# Nanobody design against a formylmethanofuran dehydrogenase subunit E domain

The target is a formylmethanofuran dehydrogenase subunit E domain-containing protein from Thermoproteota.

Target sequence: MSYLTFEDAVRFHGHIGPYLAIGYRAGTLARNVLKPRDIYDMYAEIHVPLKRPYTCIADGVQCSTSCTLGKLNIKLIDSNELSISFFCKSSNRKLVLRVKEFIIDEISRIGNLEKAAKYIMSLSPDELFDIANYLAST

Starting nanobody, numbered sequentially along the chain: DVQLQESGGGLVQAGGSLRLSCAASGSSLDDYVVGWWRQAPGKEREFVARIVDENRIDLADSVKGRFTISIDSAENTLALQMNRLKPEDTAVYYCFAVRFRIYWGQGTQVTVSS

Backbone model:
């Protein structure tokens, strides 16, 4: 196994946080659904407002997928929404995960970053994301 | 690290009640978001209940009004009180705790007969 744990992601990022957790969960789901052959087989696009805390999603995705800046298989894209797209090269499949709007409200209501992160980590994928899965080659 | 062990499962008639317990060792459950998930044969594991903190408890729509979740901090146990049980509640119930990683119990079988 070459993928980092969420605990590793917290150490990499420097602290625990809910947007780190969102990115980590997104990448974990993408690995499970797309089943990439190796650490080069997947590409990630992260569509968020280009400011903290939203950009912290990228650190979580890097840790859970090994889609990294250094391998050039991850990209941050300025957007009004919070969504993460994954493309698996070998299968020509695409997964789009859109963070459900109420999650942002819940993070604000919880307030405490550690509690909010634990909350995110406790959710089912369907509670956290609107999920769309495509075969891109038709 | 935390280790989780469920107990209290069994066979119960529809309309009956059952109380599941999850004993934790190695760490205090108070440091975790804790909850219960279940898995019926041939289905994916589904959320049942979670305690986020002292003021926030989430229940799946299918169990609201029937199930209650609680922590006993002194005994370091998580409980699920299940009332007005239905055959569709039949599943393996898993205790769950999360902080930096996700910990699961081994599961306890609940069977609700007509």

All structures and binding outcomes here are computed predictions, not measurements.

## CDR3, CDR2 and the target's K118 to E127 stretch

The starting design is the first reference, and R99L is predicted to weaken its affinity. In the binder's CDR3, R99 forms a salt bridge with target E114 and rests against K118. Leucine keeps only the K118 contact, and binder F96 also loses touch with target S122. The missing charge pair is a plausible cause.

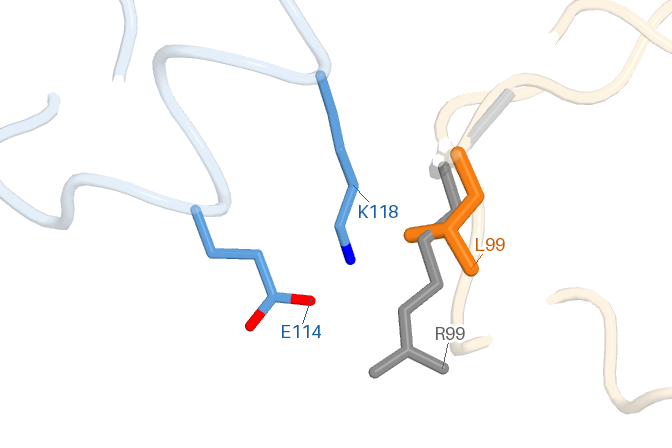
R99L with target E114 and K118, showing the old side chain in gray, the new one in orange and target residues in blue. In every panel, a dashed line is a polar contact in that particular model; a bond that most other predictions lack is treated as absent in the text.

If R50L, D53Q and R99S are applied together, predicted binding drops sharply. The model cannot place this variant reliably. R50, in CDR2, normally lies against target L123 and pairs with E127, while D53 only grazes target K115. Both arginine salt bridges become impossible at once, so no single replacement can be blamed.

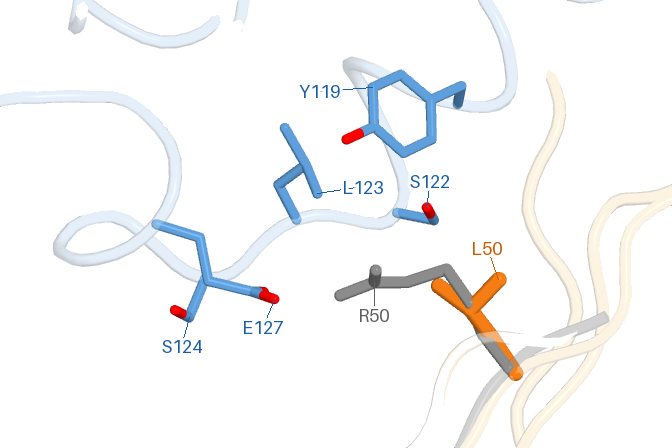
R50L, overlaid on the reference pose, with target Y119, S122, L123, S124 and E127.

As a result of R50I alone, much of the predicted affinity is lost. Again no convincing binding position emerges. Isoleucine is hydrophobic but short and uncharged, which suggests that arginine's reach and its pairing with target E127 matter.

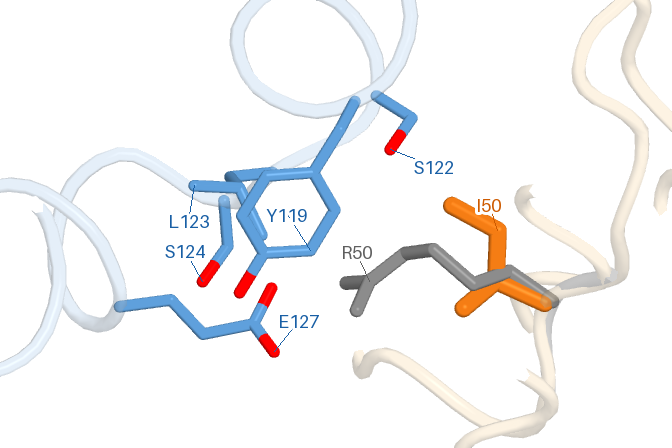
R50I, overlaid on the reference pose, with target Y119, S122, L123, S124 and E127.

Comparing V98F with the reference, predicted binding strongly favors the reference. V98, in CDR3, sits against target M121 and S122. The variant has no dependable pose, perhaps because a phenyl ring is too bulky for that spot.

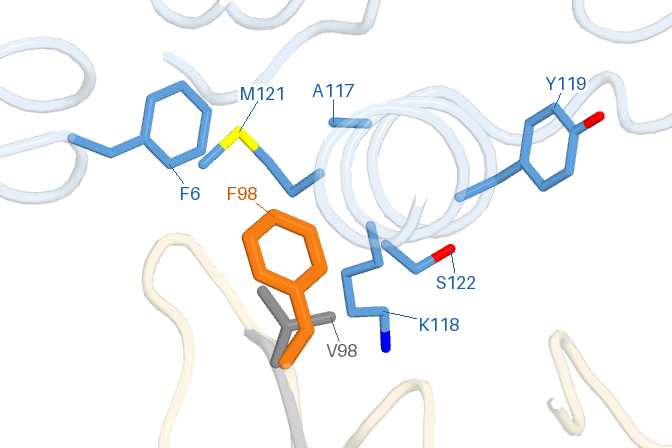
V98F, overlaid on the reference pose, with target residues including K118, M121 and S122.

Under D31N, R50K and D53G, modelled affinity falls steeply. The placement is too uncertain to read new contacts. In the reference, D31 in CDR1 has a backbone hydrogen bond with target K118. Lysine keeps the charge at binder position 50 but lacks arginine's broad hydrogen-bonding tip, though the other replacements could also be responsible.

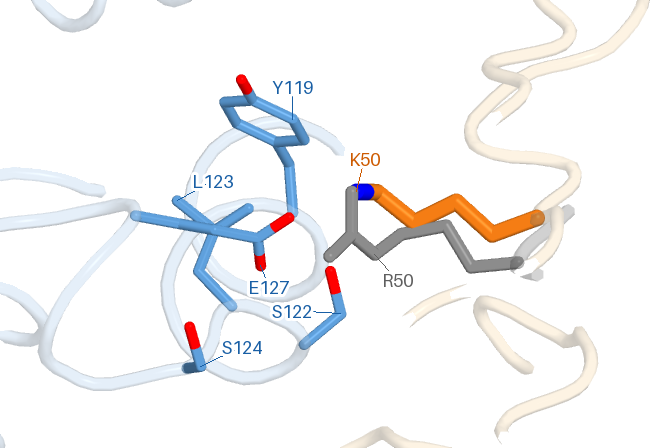
R50K with target Y119, S122, L123, S124 and E127.

R50T is predicted to weaken affinity greatly. It too leaves the complex unresolved. Threonine is polar but cannot form the salt bridge with target E127, so a small polar residue appears no more useful here than isoleucine.

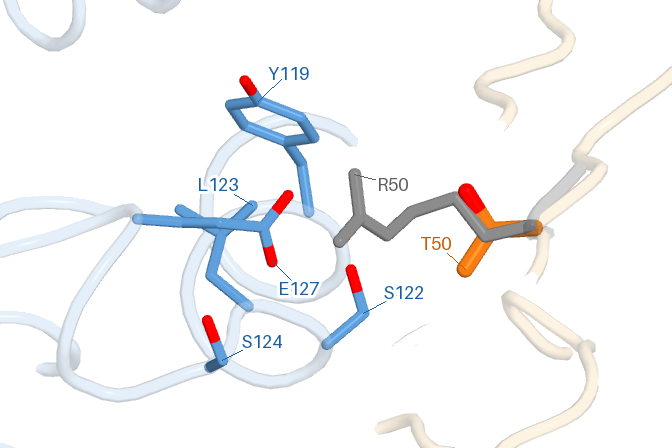
R50T, overlaid on the reference pose, with target Y119, S122, L123, S124 and E127.

If R50K and R99I go in together, expected binding goes far down. The model finds no settled arrangement. Isoleucine cannot pair with target E114, so lysine is again not tested alone, but neither variant containing it suggests that positive charge is enough.

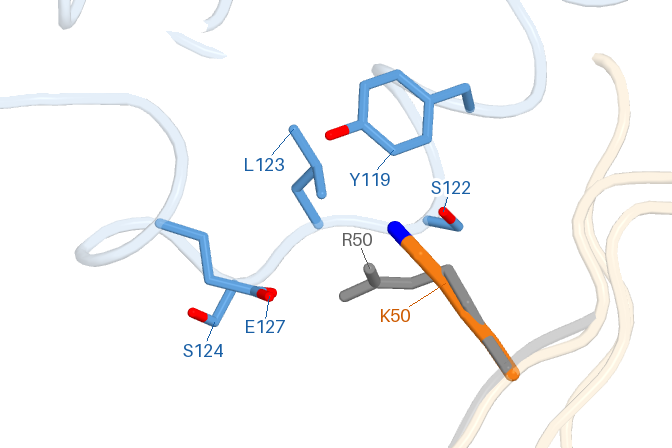
R50K, overlaid on the reference pose, with target Y119, S122, L123, S124 and E127.

## CDR3 against target E7, I16 and S122

As a result of F96Y, F100I and R101S, predicted affinity suffers a large loss. In the reference, F96 touches target S122, F100 lies on E7 and I16, and R101 just brushes E7. The variant cannot be positioned with confidence. Losing the ring at binder position 100 is one possible reason, but it is not isolated.

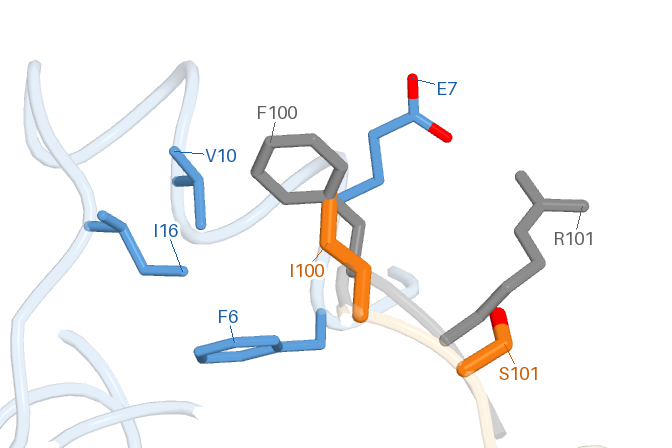
F100I and R101S with target F6, E7, V10 and I16.

Between the reference and a variant with V52P, V98A and R99L, the predicted advantage lies heavily with the reference. No trustworthy pose results. Proline may distort CDR2 where V52 meets target Y119, alanine offers less surface to target M121 and S122, and R99L is already unfavorable alone.

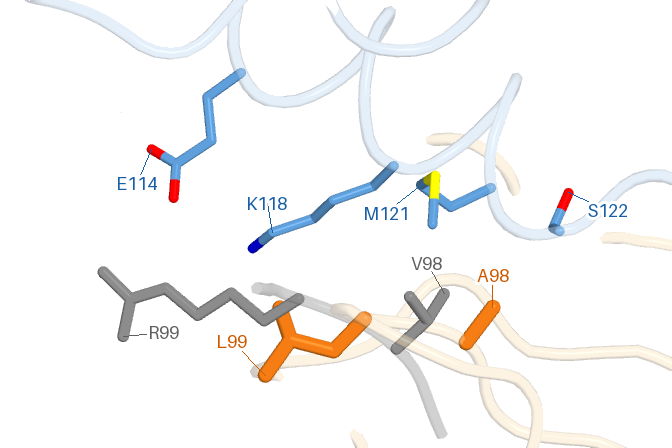
R99L and V98A with target E114, K118, M121 and S122.

## The target's E106 to K118 stretch

Under R56F, predicted affinity goes up. R56, in CDR2, has a salt bridge with target E106, whereas phenylalanine lies across E106, R109 and I110. Binder V52 now reaches I110 too, although R99 loses its bridge to target E114. The ring probably suits the nonpolar surface of I110 and the stems of its charged neighbors, and it removes a positive charge near R109. This variant becomes the reference.

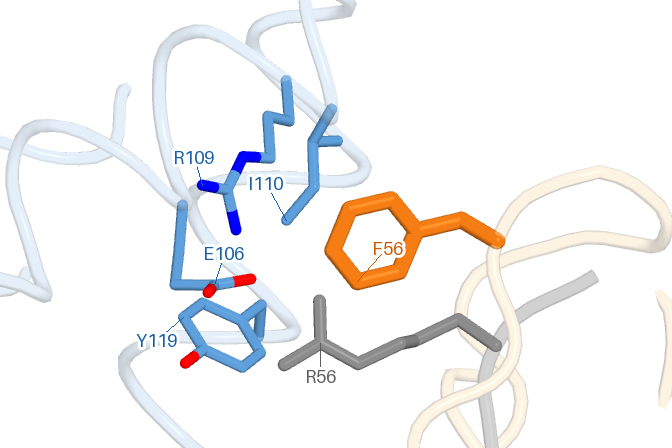
R56F with target E106, R109, I110 and Y119.

D31N is predicted to weaken affinity. The backbone hydrogen bond with target K118 survives, so the contacts do not explain the loss. The aspartate's charge may help near this lysine.

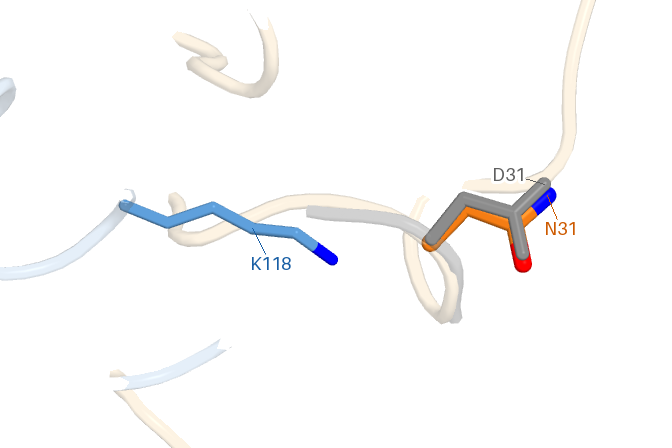
D31N with target K118.

If D53E and R99P are applied, modelled binding goes down. In the reference, D53 now has a salt bridge with target K115, but the longer glutamate only skims R109 and I110. Proline, like the arginine it replaces, hardly meets target K118. Binder D30, Y32 and V52 gain backbone hydrogen bonds with K115, apparently too little to offset the lost bridge or any strain from proline.

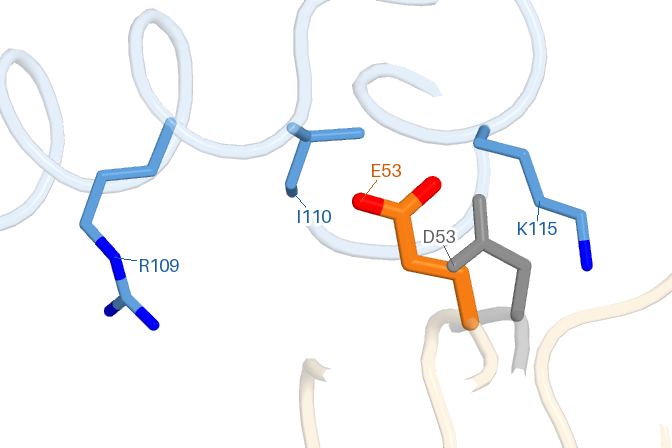
D53E with target R109, I110 and K115.

## The contacts around target F6, Y119 and M121

As a result of D58Q and F100Y, predicted affinity is gained. D58, in CDR2, scarcely reaches target Y119, while glutamine rests on it and hydrogen bonds with both Y119 and E106. A neutral amide should suit acidic E106 better than aspartate does. Tyrosine keeps F100's current contacts with target E7, V10 and I16 and adds F6, while binder F96 loses its S122 contact. Either replacement could account for the gain, and both enter the reference.

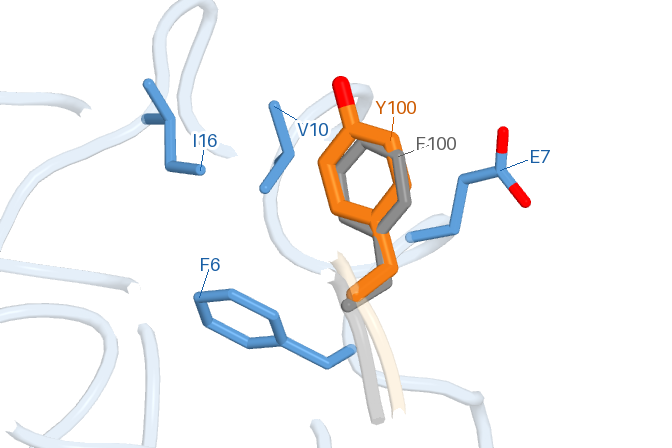
F100Y with target F6, E7, V10 and I16.

Comparing V98T, R99A and I102T with the reference, the predicted advantage goes to the variant. Threonine, about the size of valine, stays against target M121 and S122. Alanine settles onto target K118, which R99 was only grazing. T102 lightly touches target M121 where isoleucine had no lasting contact, and binder V33 picks up S122. With its salt bridge already gone, R99 probably has little left to offer, though the credit cannot be divided. All three are carried forward.

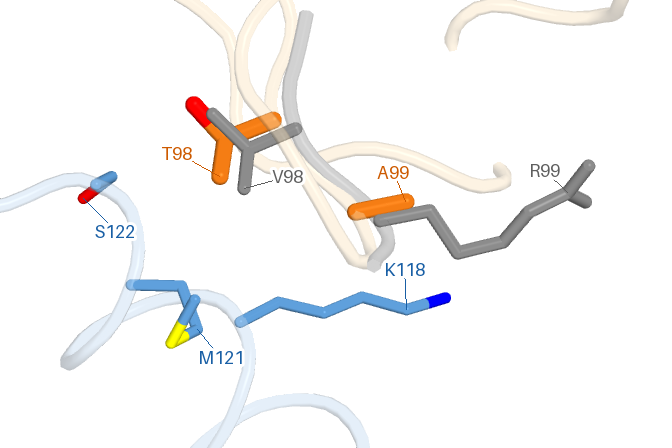
V98T and R99A with target K118, M121 and S122.

Under D53N and Y100G, expected affinity goes down. Asparagine gives up the packing and salt bridge with target K115 and only brushes I110. Glycine trades the ring's hold on target F6, E7 and I16 for faint contact with F6, E7 and M121. Binder D30, Y32 and V52 again form backbone hydrogen bonds with K115, but either loss could outweigh them.

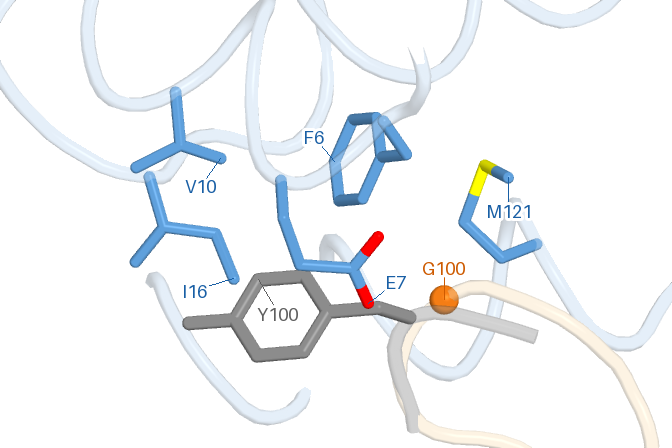
Y100G with target F6, E7, V10, I16 and M121.

Y100W with T102F is predicted to weaken affinity. Tryptophan meets the same target residues as tyrosine, F6, E7 and I16, and F102 rests on target S122 where threonine grazed M121. These contacts give no clear reason, though two larger side chains may crowd CDR3.

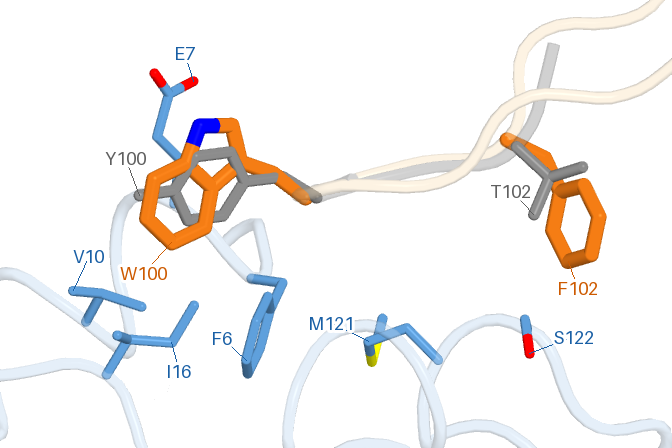
Y100W and T102F with target F6, E7, V10, I16, M121 and S122.

If F56Y is applied, predicted binding goes down. Tyrosine still covers target E106, R109 and I110 and adds a hydrogen bond with E106, but it loses the contact F56 now has with Y119. The hydroxyl may shift the ring or be costly to bury.

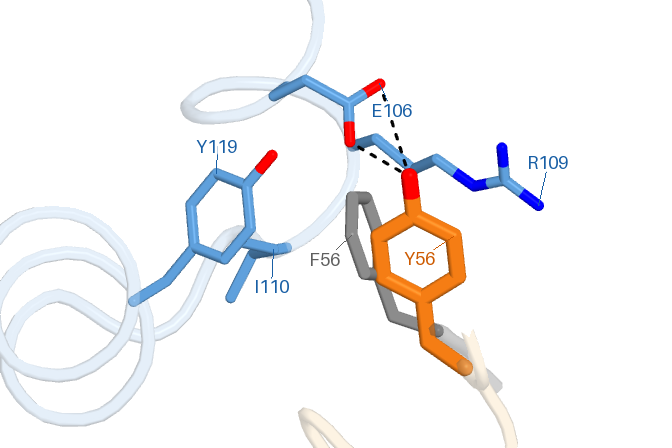
F56Y with target E106, R109, I110 and Y119.

## The whole interface

The best design carries R56F, D58Q, V98T, R99A, F100Y and I102T. It has a confidently modelled interface and is predicted to bind far better than the start.

Final sequence: DVQLQESGGGLVQAGGSLRLSCAASGSSLDDYVVGWWRQAPGKEREFVARIVDENFIQLADSVKGRFTISIDSAENTLALQMNRLKPEDTAVYYCFATAYRTYWGQGTQVTVSS

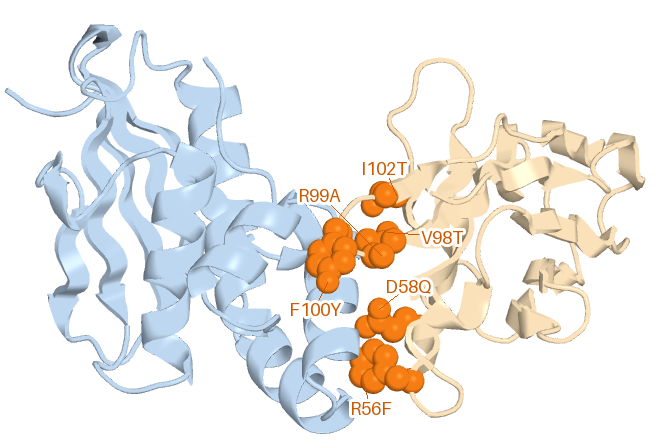
The final complex, with the target in pale blue, the binder in pale orange and side chains that differ from the start as orange spheres.

In the binder's CDR2, the predictions favor arginine at 50, which pairs with target E127, hydrogen bonds with S122 and rests on Y119. Every variant replacing it loses a reliable pose. They also favor phenylalanine at 56 over target E106, R109, I110 and Y119, with V52 packed alongside and D53 paired with target K115. Glutamine at 58 links target E106 and Y119. In CDR1, they favor keeping D31 beside target K118.

In CDR3, the predictions favor a compact residue at 98 against target M121 and S122, and a single aromatic ring at 100 against F6, E7 and I16. Alanine at 99 and threonine at 102 fit once F56 is present, though they are tested only as part of a group.

The replacements to avoid are anything at 50, asparagine at 31, tyrosine at 56, a bulky ring at 98, and leucine at 99 while arginine there still pairs with target E114. With less certainty, the predictions also disfavor changing D53 or putting isoleucine, glycine or tryptophan at 100.